# Substitutions in a nanobody against a glycoside hydrolase family 13 domain protein

The target was a bacterial glycoside hydrolase family 13 domain protein: MAKKKMETGGKAKSAKNASAKKRVTFFMRAPEAKEVSVAGDFNGWDAKKHPMKLDKTGLWKKIVMVAPGRCEYKFLVDGDWALNPDTEETCTNEFGTENHVLEI

The starting nanobody, numbered sequentially along its chain, was: EVQLVESGGGLVQPGRSLTLSCAASGFDVRLFDSGWYRQAPGKQRELVAAISSRKTKYADSVKGRFTISRDNAKNSIYLQMNSLRPEDTALYYCAAYDLATKEIYWGQGTQVTVSS

Structure prediction before any mutation:
Amino acid sequence: MAKKKMETGGKAKSAKNASAKKRVTFFMRAPEAKEVSVAGDFNGWDAKKHPMKLDKTGLWKKIVMVAPGRCEYKFLVDGDWALNPDTEETCTNEFGTENHVLEI
Amino acid sequence: EVQLVESGGGLVQPGRSLTLSCAASGFDVRLFDSGWYRQAPGKQRELVAAISSRKTKYADSVKGRFTISRDNAKNSIYLQMNSLRPEDTALYYCAAYDLATKEIYWGQGTQVTVSS
Repeated sequence: MAKKKMETGGKAKSAKNASAKKRVTFFMRAPEAKEVSVAGDFNGWDAKKHPMKLDKTGLWKKIVMVAPGRCEYKFLVDGDWALNPDTEETCTNEFGTENHVLEI
Repeated sequence: EVQLVESGGGLVQPGRSLTLSCAASGFDVRLFDSGWYRQAPGKQRELVAAISSRKTKYADSVKGRFTISRDNAKNSIYLQMNSLRPEDTALYYCAAYDLATKEIYWGQGTQVTVSS
């Protein structure tokens, strides 16, 4: 089994060599946030399904199994939708604002 | 019930300024991306400016002249329009976008007319 690495601090990460889903690691630097979650196509944009965990360096992390293909996502930081400024891959959503995008 | 109420439109001469305001009720503006659209007669509605928590985006035709802002405490969105031109004449709509449901909510619009 191979796993594709995907990053959210700069890019989403995944593990490679499984049949359908890939292991993606999401990152968000927000040391002063009380809560961070990641939502997107992989979870129906449900901000409650994927809460992230803060490490001692101020980096929030979450591993998610994501179906291959194109996936749009965004972070919820203390009740506000936000982009990770360290992640350059974005696309324009139907409103004209930006979502993150990854392709695996 | 989600409501967006625009104000501040009017008739102004080219080169002058206006501030549009949008009072939101029935939702927290932090949970939505927000923006201003405009529609001139005979044209399609177009995005003028959008704001997400930390980022703004502008139509090329208004960059450097218009500034969007959000006041979370007042649950309000603003559009500062400087150096107005006749081509800015349009009905301006406040809009809010719920990323979770993909729904766009619209105000009823405020008219801006720029002419000599």

All structures and changes in binding were computed, not measured.

## Trial 1: Arg30 to Leu and Lys102 to Ile

Predicted affinity fell sharply when the binder took Arg30 to Leu in CDR1 and Lys102 to Ile in CDR3. Arg30 had formed a salt bridge with target Asp80, while Lys102 had only grazed target Trp45 and Glu94. The variant could not be placed reliably, so its contacts were unknown. Removing two positive charges near acidic target residues may have hurt, but neither substitution was isolated. The starting design remained the incumbent.

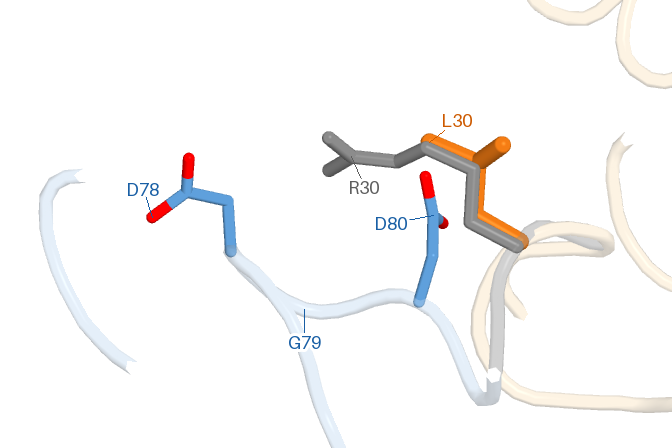
Arg30 to Leu near target Asp78, Gly79 and Asp80, with the variant laid onto the earlier pose, the old side chain gray, the new one orange and target residues blue. Dashes in these pictures mark polar contacts in a single prediction; some don't hold up in repeat predictions, and the text doesn't count them.

## Trial 2: Tyr97 to Trp and Ile104 to Leu

The CDR3 pair Tyr97 to Trp and Ile104 to Leu was predicted to be affinity-reducing. Tyr97 had rested against target Asn93, Glu94 and Phe95 and hydrogen-bonded to Glu94. Tryptophan covered the same residues without that bond. Leu104 stayed against Phe95 and added a hydrogen bond between its backbone and that of target Lys5. Elsewhere, binder Arg30 and Ser53 gained contacts with target Trp81, and binder Tyr37 moved its hydrogen bond from the backbone of Phe95 to that of Glu94. The gains evidently did not compensate, and the pair was dropped.

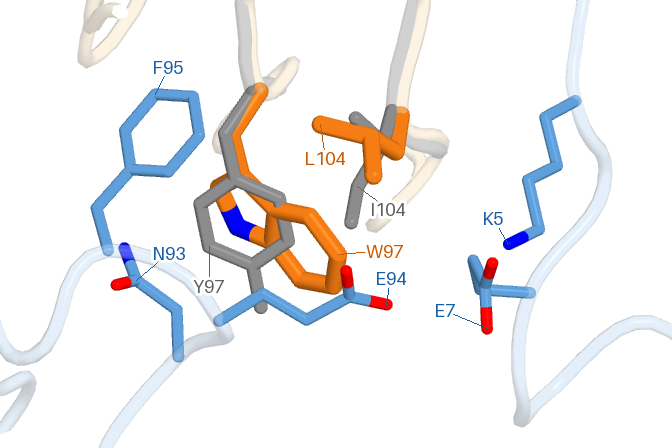
Tyr97 to Trp and Ile104 to Leu near target Lys5, Asn93, Glu94 and Phe95, with the old binder laid onto the new pose.

## Trial 3: Leu31 to Val and Gly35 to Tyr

With Leu31 to Val and Gly35 to Tyr in CDR1, the binder was expected to bind less tightly than the incumbent. Leu31 had touched target Gly79 and made a backbone hydrogen bond to target Trp81, while Gly35 lay just within reach of target Phe95. No dependable pose emerged. Tyrosine may have crowded Phe95, or the shorter valine may have fitted less well.

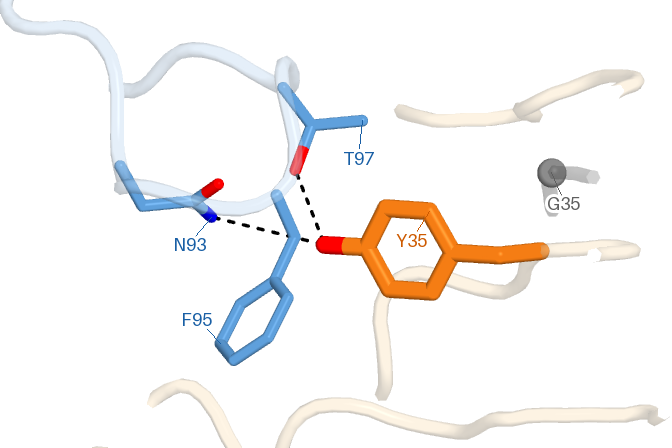
Gly35 to Tyr near target Asn93, Phe95 and Thr97.

## Trial 4: Ala95 to Trp

Predicted affinity went down for the CDR3 substitution Ala95 to Trp. The alanine's methyl group had sat against target Phe95. The variant's position on the target was uncertain, but a reasonable inference is that an indole ring was too large for this space. Alanine was retained.

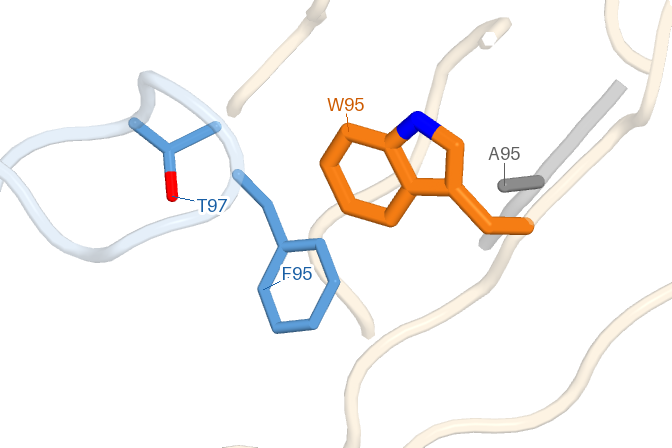
Binder Ala95 to Trp near target Phe95 and Thr97.

## Trial 5: Tyr97 to Trp

On its own, Tyr97 to Trp was computed to be strongly affinity-reducing. Modelling gave no trustworthy arrangement to compare with tyrosine's fit along target Asn93, Glu94 and Phe95. The larger ring, lacking a hydroxyl, perhaps suited this turn poorly. That made it the likely liability in trial 2, although why the loss was milder alongside Leu104 remained unclear.

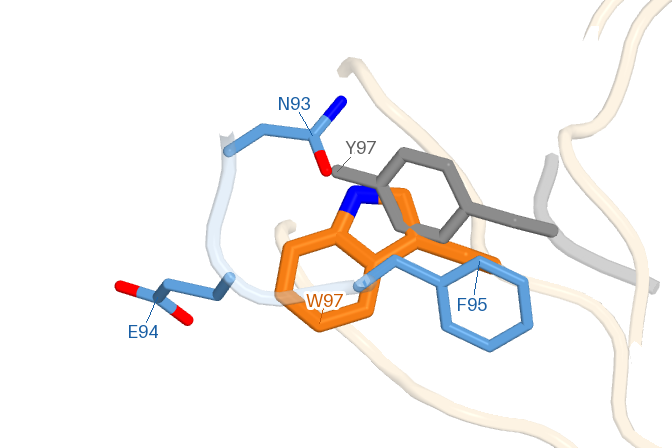
Tyr97 to Trp near target Asn93, Glu94 and Phe95.

## Trial 6: Ser53 to Trp and Tyr97 to Leu

With Ser53 to Trp in CDR2 and Tyr97 to Leu in CDR3, the binder was expected to bind far less tightly. Ser53 had only brushed target Asp80 and Trp81, whereas Tyr97 had lain closely along the turn bearing target Phe95. The new contacts could not be established. Added bulk at 53, loss of the aromatic ring and hydroxyl at 97, or both could have been responsible.

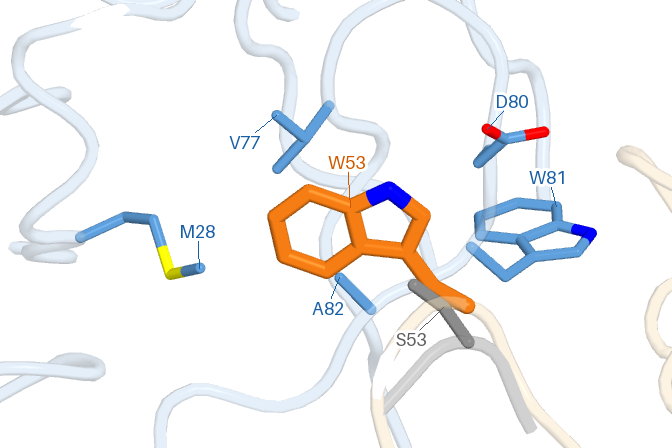
Ser53 to Trp near target Val77, Asp80, Trp81 and Ala82.

## Trial 7: Arg30 to Ser

Predicted affinity stayed about the same for Arg30 to Ser. The salt bridge with target Asp80 gave way to a hydrogen bond to the backbone of target Gly79. A small polar residue could apparently stand in for arginine, so losing this charge was unlikely to explain trial 1 alone. With no gain, the incumbent kept Arg30.

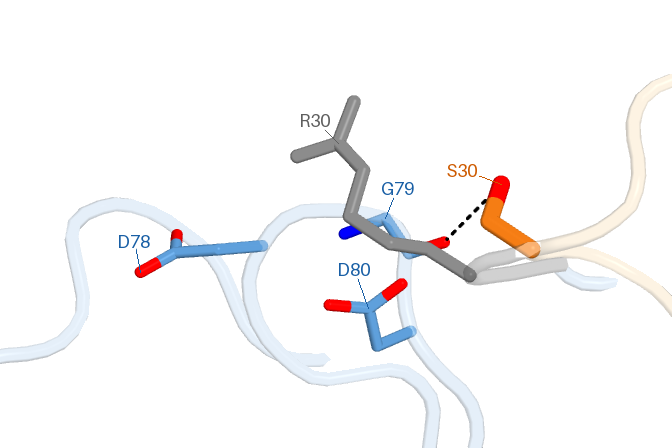
Arg30 to Ser near target Asp78, Gly79 and Asp80.

## Trial 8: Tyr97 to Met

Tyr97 to Met was predicted to be affinity-reducing. Methionine is hydrophobic, but offers neither a flat ring to lay against target Phe95 nor a hydroxyl for target Glu94. Without a reliable pose, that explanation remained an inference, though it agreed with the tryptophan and leucine variants. The starting design was still the incumbent.

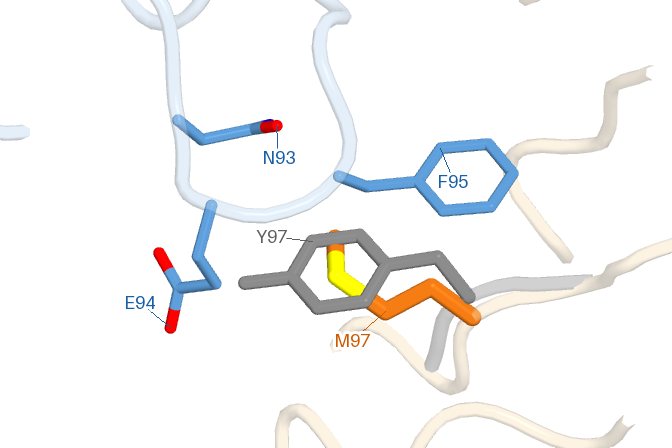
Tyr97 to Met near target Asn93, Glu94 and Phe95, with the variant laid onto the earlier pose.

## Trial 9: Lys55 to Arg and Lys57 to Asn

With Lys55 to Arg and Lys57 to Asn in CDR2, the binder was expected to bind more tightly, and it became the incumbent. Arg55 preserved lysine's contact with target Leu83 and its salt bridge with target Glu98. Asn57 preserved the hydrogen bond to the backbone of target Gly96. The unchanged partners did not explain the gain. A broad guanidinium group or a shorter, less flexible amide may have made the same interactions more favorably, but neither could be credited alone.

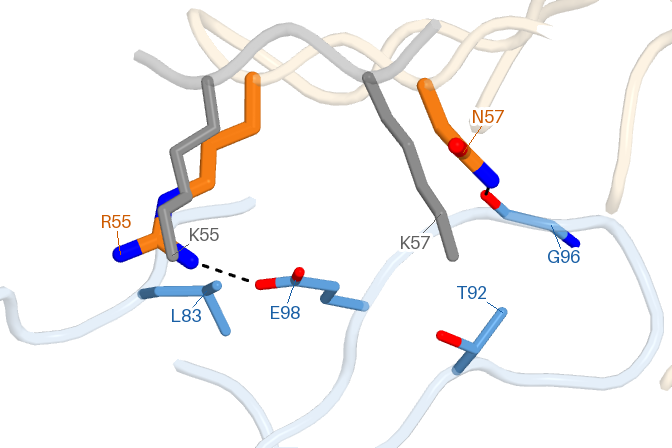
Lys55 to Arg and Lys57 to Asn near target Leu83, Thr92, Gly96 and Glu98.

## Trial 10: Ser53 to Gly

Predicted affinity rose greatly with Ser53 to Gly, which was carried into the new incumbent. Serine had skimmed target Trp81, and glycine made only marginal contact with Trp81 and Asp80. Binder Arg30 also stopped resting against Asp80, so the contacts offered no explanation. Glycine permits backbone angles that other residues disfavor, and it may have relaxed CDR2 or left more room beside the target.

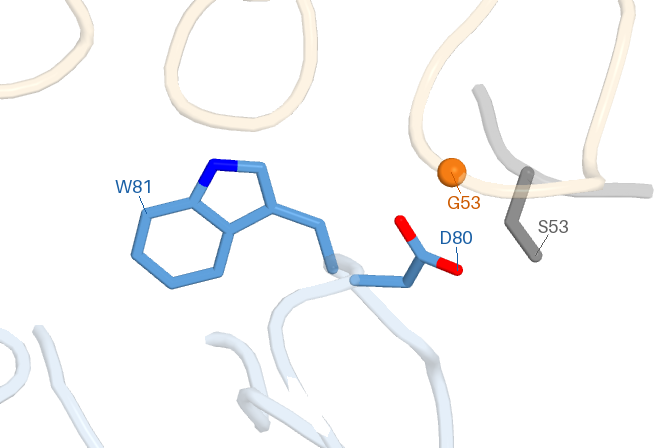
Ser53 to Gly near target Asp80 and Trp81.

## Trial 11: Ala100 to Pro and Ile104 to Leu

Together, Ala100 to Pro and Ile104 to Leu in CDR3 were modelled as strongly affinity-reducing and were discarded. Ala100 had scarcely reached target Gly44 and Trp45, while proline pressed against Trp45. Leu104 met target Phe95, as isoleucine had. Since no close contact disappeared, proline's constraint on the loop or leucine's different branching may have mattered.

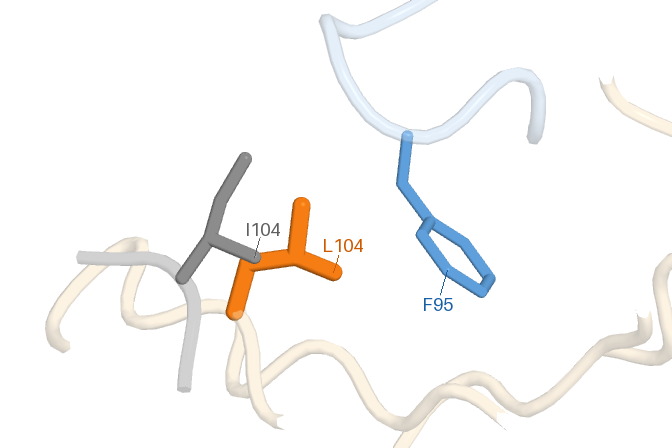
Ile104 to Leu near target Phe95.

## Trial 12: Ala95 to Thr

With Ala95 to Thr, the binder was expected to bind about as tightly, and the incumbent stood. Both side chains lay against target Phe95. Taken with trial 4, this suggested that the position could accommodate a modest increase in size, without benefit, but not a large ring.

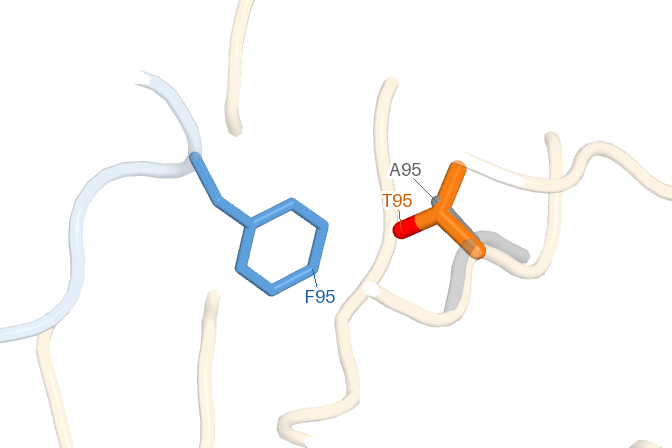
Binder Ala95 to Thr near target Phe95.

## Trial 13: Tyr97 to Phe and Ala100 to Tyr

Predicted affinity declined for Tyr97 to Phe combined with Ala100 to Tyr. Phe97 still covered target Asn93, Glu94 and Phe95, but lacked the hydroxyl that had bonded to Glu94. Tyr100 settled against target Gly44 and Trp45, and binder Arg54 gained a salt bridge with target Asp80. The missing hydroxyl or the bulk at 100 seemingly outweighed these additions, and neither substitution was kept.

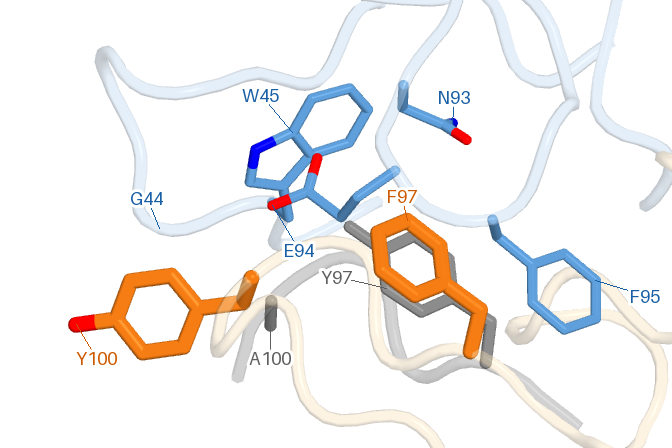
Tyr97 to Phe and Ala100 to Tyr near target Gly44, Trp45, Asn93, Glu94 and Phe95.

## Trial 14: Ser52 to Asp and Ala100 to Pro

Ser52 to Asp in CDR2, paired with Ala100 to Pro, was predicted to be strongly affinity-reducing. Ser52 had hydrogen-bonded to target Lys74 and touched target Thr97. Aspartate kept the latter contact and formed a salt bridge with Lys74, while proline again met target Trp45. Binder Asp33 already paired with Lys74, so a second carboxylate may have brought repulsion and a cost in shedding water. Proline, shared with trial 11, was also a plausible cause.

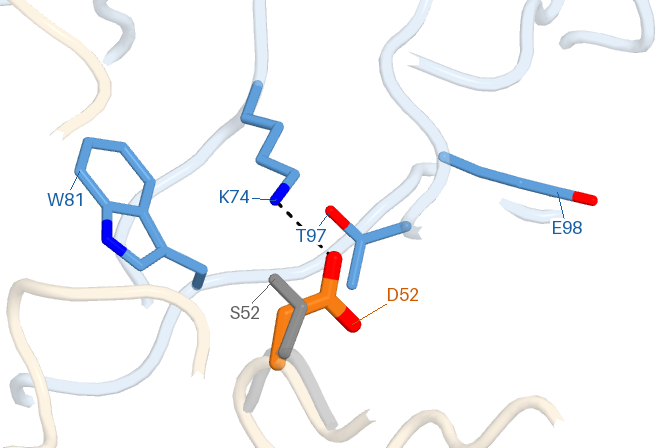
Ser52 to Asp near target Lys74, Trp81, Thr97 and Glu98.

## Trial 15: Ala100 to Val and Ile104 to Phe

With Ala100 to Val and Ile104 to Phe, the binder was expected to bind much less tightly than the incumbent. Val100 engaged target Trp45 more closely than alanine had, and Phe104 added target Glu94 to isoleucine's contact with target Phe95. Binder Ala50 also came against Phe95. These extra contacts did not account for the loss, although the larger side chains may have strained CDR3.

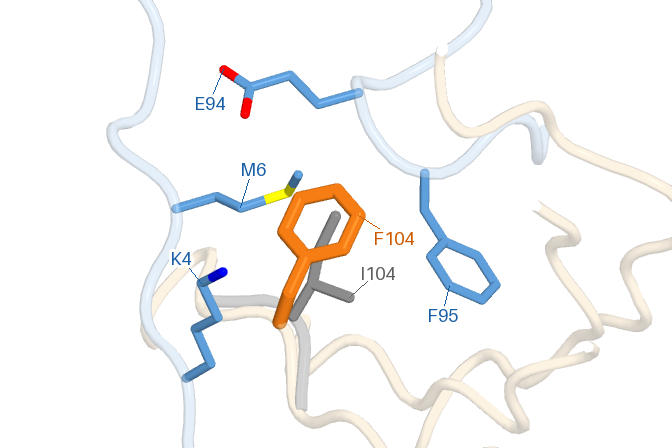
Ile104 to Phe near target Lys4, Met6, Glu94 and Phe95, with the old binder laid onto the new pose.

## Trial 16: Ser34 to Ala

Predicted affinity was essentially unchanged by Ser34 to Ala in CDR1. Both residues made only glancing contact with target Phe95, suggesting that the hydroxyl contributed little. The salt bridge between binder Arg54 and target Asp80 appeared again without evident benefit. The incumbent kept serine.

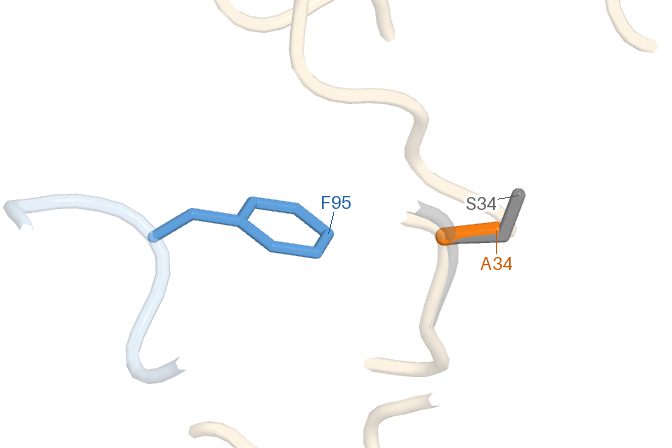
Ser34 to Ala near target Phe95, with the old binder laid onto the new pose.

## Trial 17: Ser52 to Trp and Leu99 to Phe

Ser52 to Trp in CDR2 with Leu99 to Phe in CDR3 was computed to be strongly affinity-reducing. Trp52 still touched target Thr97 but lost serine's hydrogen bond to target Lys74. Phe99 kept leucine's contacts with target Trp45 and Trp81 and also reached Lys74. Meanwhile, binder Arg55 lost its salt bridge with target Glu98, and binder Asn57 its hydrogen bond to target Gly96. The added bulk probably displaced CDR2, though the two substitutions could not be separated.

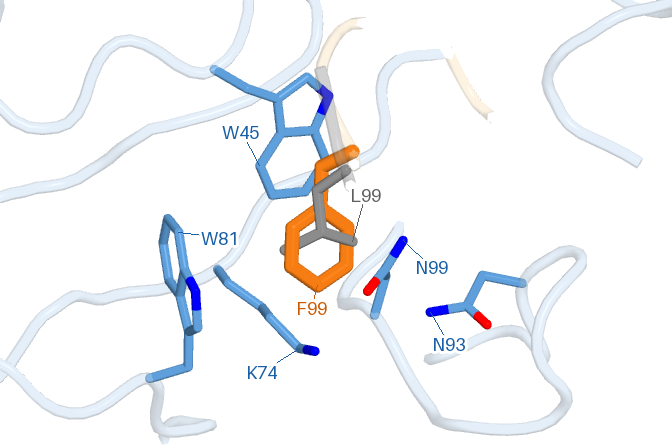
Leu99 to Phe near target Trp45, Lys74, Trp81, Asn93 and Asn99.

## Trial 18: Phe32 to Trp and Ala95 to Gly

With Phe32 to Trp in CDR1 and Ala95 to Gly in CDR3, the binder was expected to bind more tightly, and it replaced the incumbent. Trp32, like phenylalanine, only grazed target Trp81. Gly95 gave up most of alanine's contact with target Phe95, and binder Leu47 no longer lay against target Gly96.

The gains appeared elsewhere. Binder Arg30 hydrogen-bonded to the backbone of target Gly79, binder Arg54 formed a salt bridge with target Asp80, and binder Leu99 made a backbone hydrogen bond to target Trp45. The pair may have let the binder settle differently, but neither substitution was tested alone.

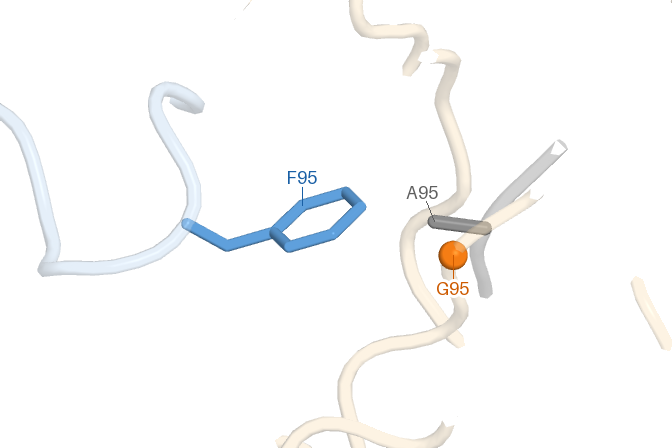
Binder Ala95 to Gly near target Phe95.

## The final design

The best design carried Phe32 to Trp, Ser53 to Gly, Lys55 to Arg, Lys57 to Asn and Ala95 to Gly. It was predicted to bind far better than the start, and its interface was modelled with confidence.

Its sequence was: EVQLVESGGGLVQPGRSLTLSCAASGFDVRLWDSGWYRQAPGKQRELVAAISGRRTNYADSVKGRFTISRDNAKNSIYLQMNSLRPEDTALYYCGAYDLATKEIYWGQGTQVTVSS

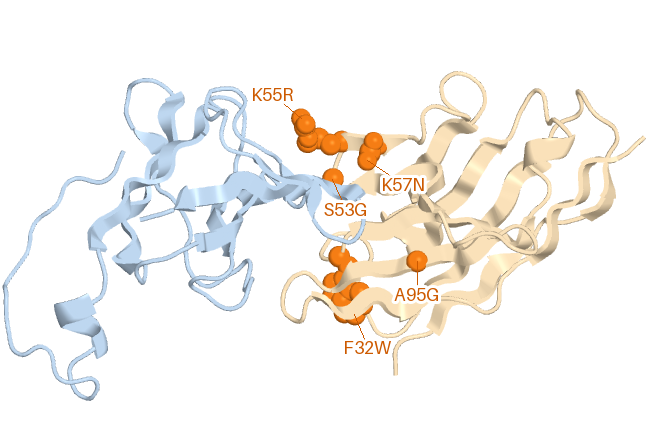
The whole final complex, with the target pale blue, the binder pale orange and the side chains that differ from the start as orange spheres.

## What the target wants from a binder

The predictions favored surrounding target Phe95 with binder Tyr37, Tyr97 and Ile104, while keeping binder position 95 small. Every variant that replaced Tyr97 fared worse, although its hydrogen bond to target Glu94 was absent from the final model, so shape may have mattered as much as the hydroxyl. Further hydrophobic contact came from binder Leu99 against target Trp45 and Trp81, and from binder Leu31 against target Leu76.

The favored polar arrangement placed binder Asp33 and the small, neutral Ser52 at target Lys74 and Thr97, binder Arg55 at target Glu98, and binder Asn57 at the backbone of target Gly96. In the final model, binder Arg30, Arg54 and framework Arg70 paired with target Asp80, and binder Lys102 with target Asp41, although serine had served about equally well at 30. Glycine at binder position 53 gave the clearest predicted gain from a single substitution.

The predictions disfavored tryptophan at binder positions 95 and 97. On the less direct evidence of paired substitutions, they also argued against large rings at 35, 52 and 53, a second acid beside target Lys74, and replacing binder Ala100 or Ile104. Overall, they favored preserving the polar contacts and leaving room at 53 and 95 over enlarging side chains to touch more of the target.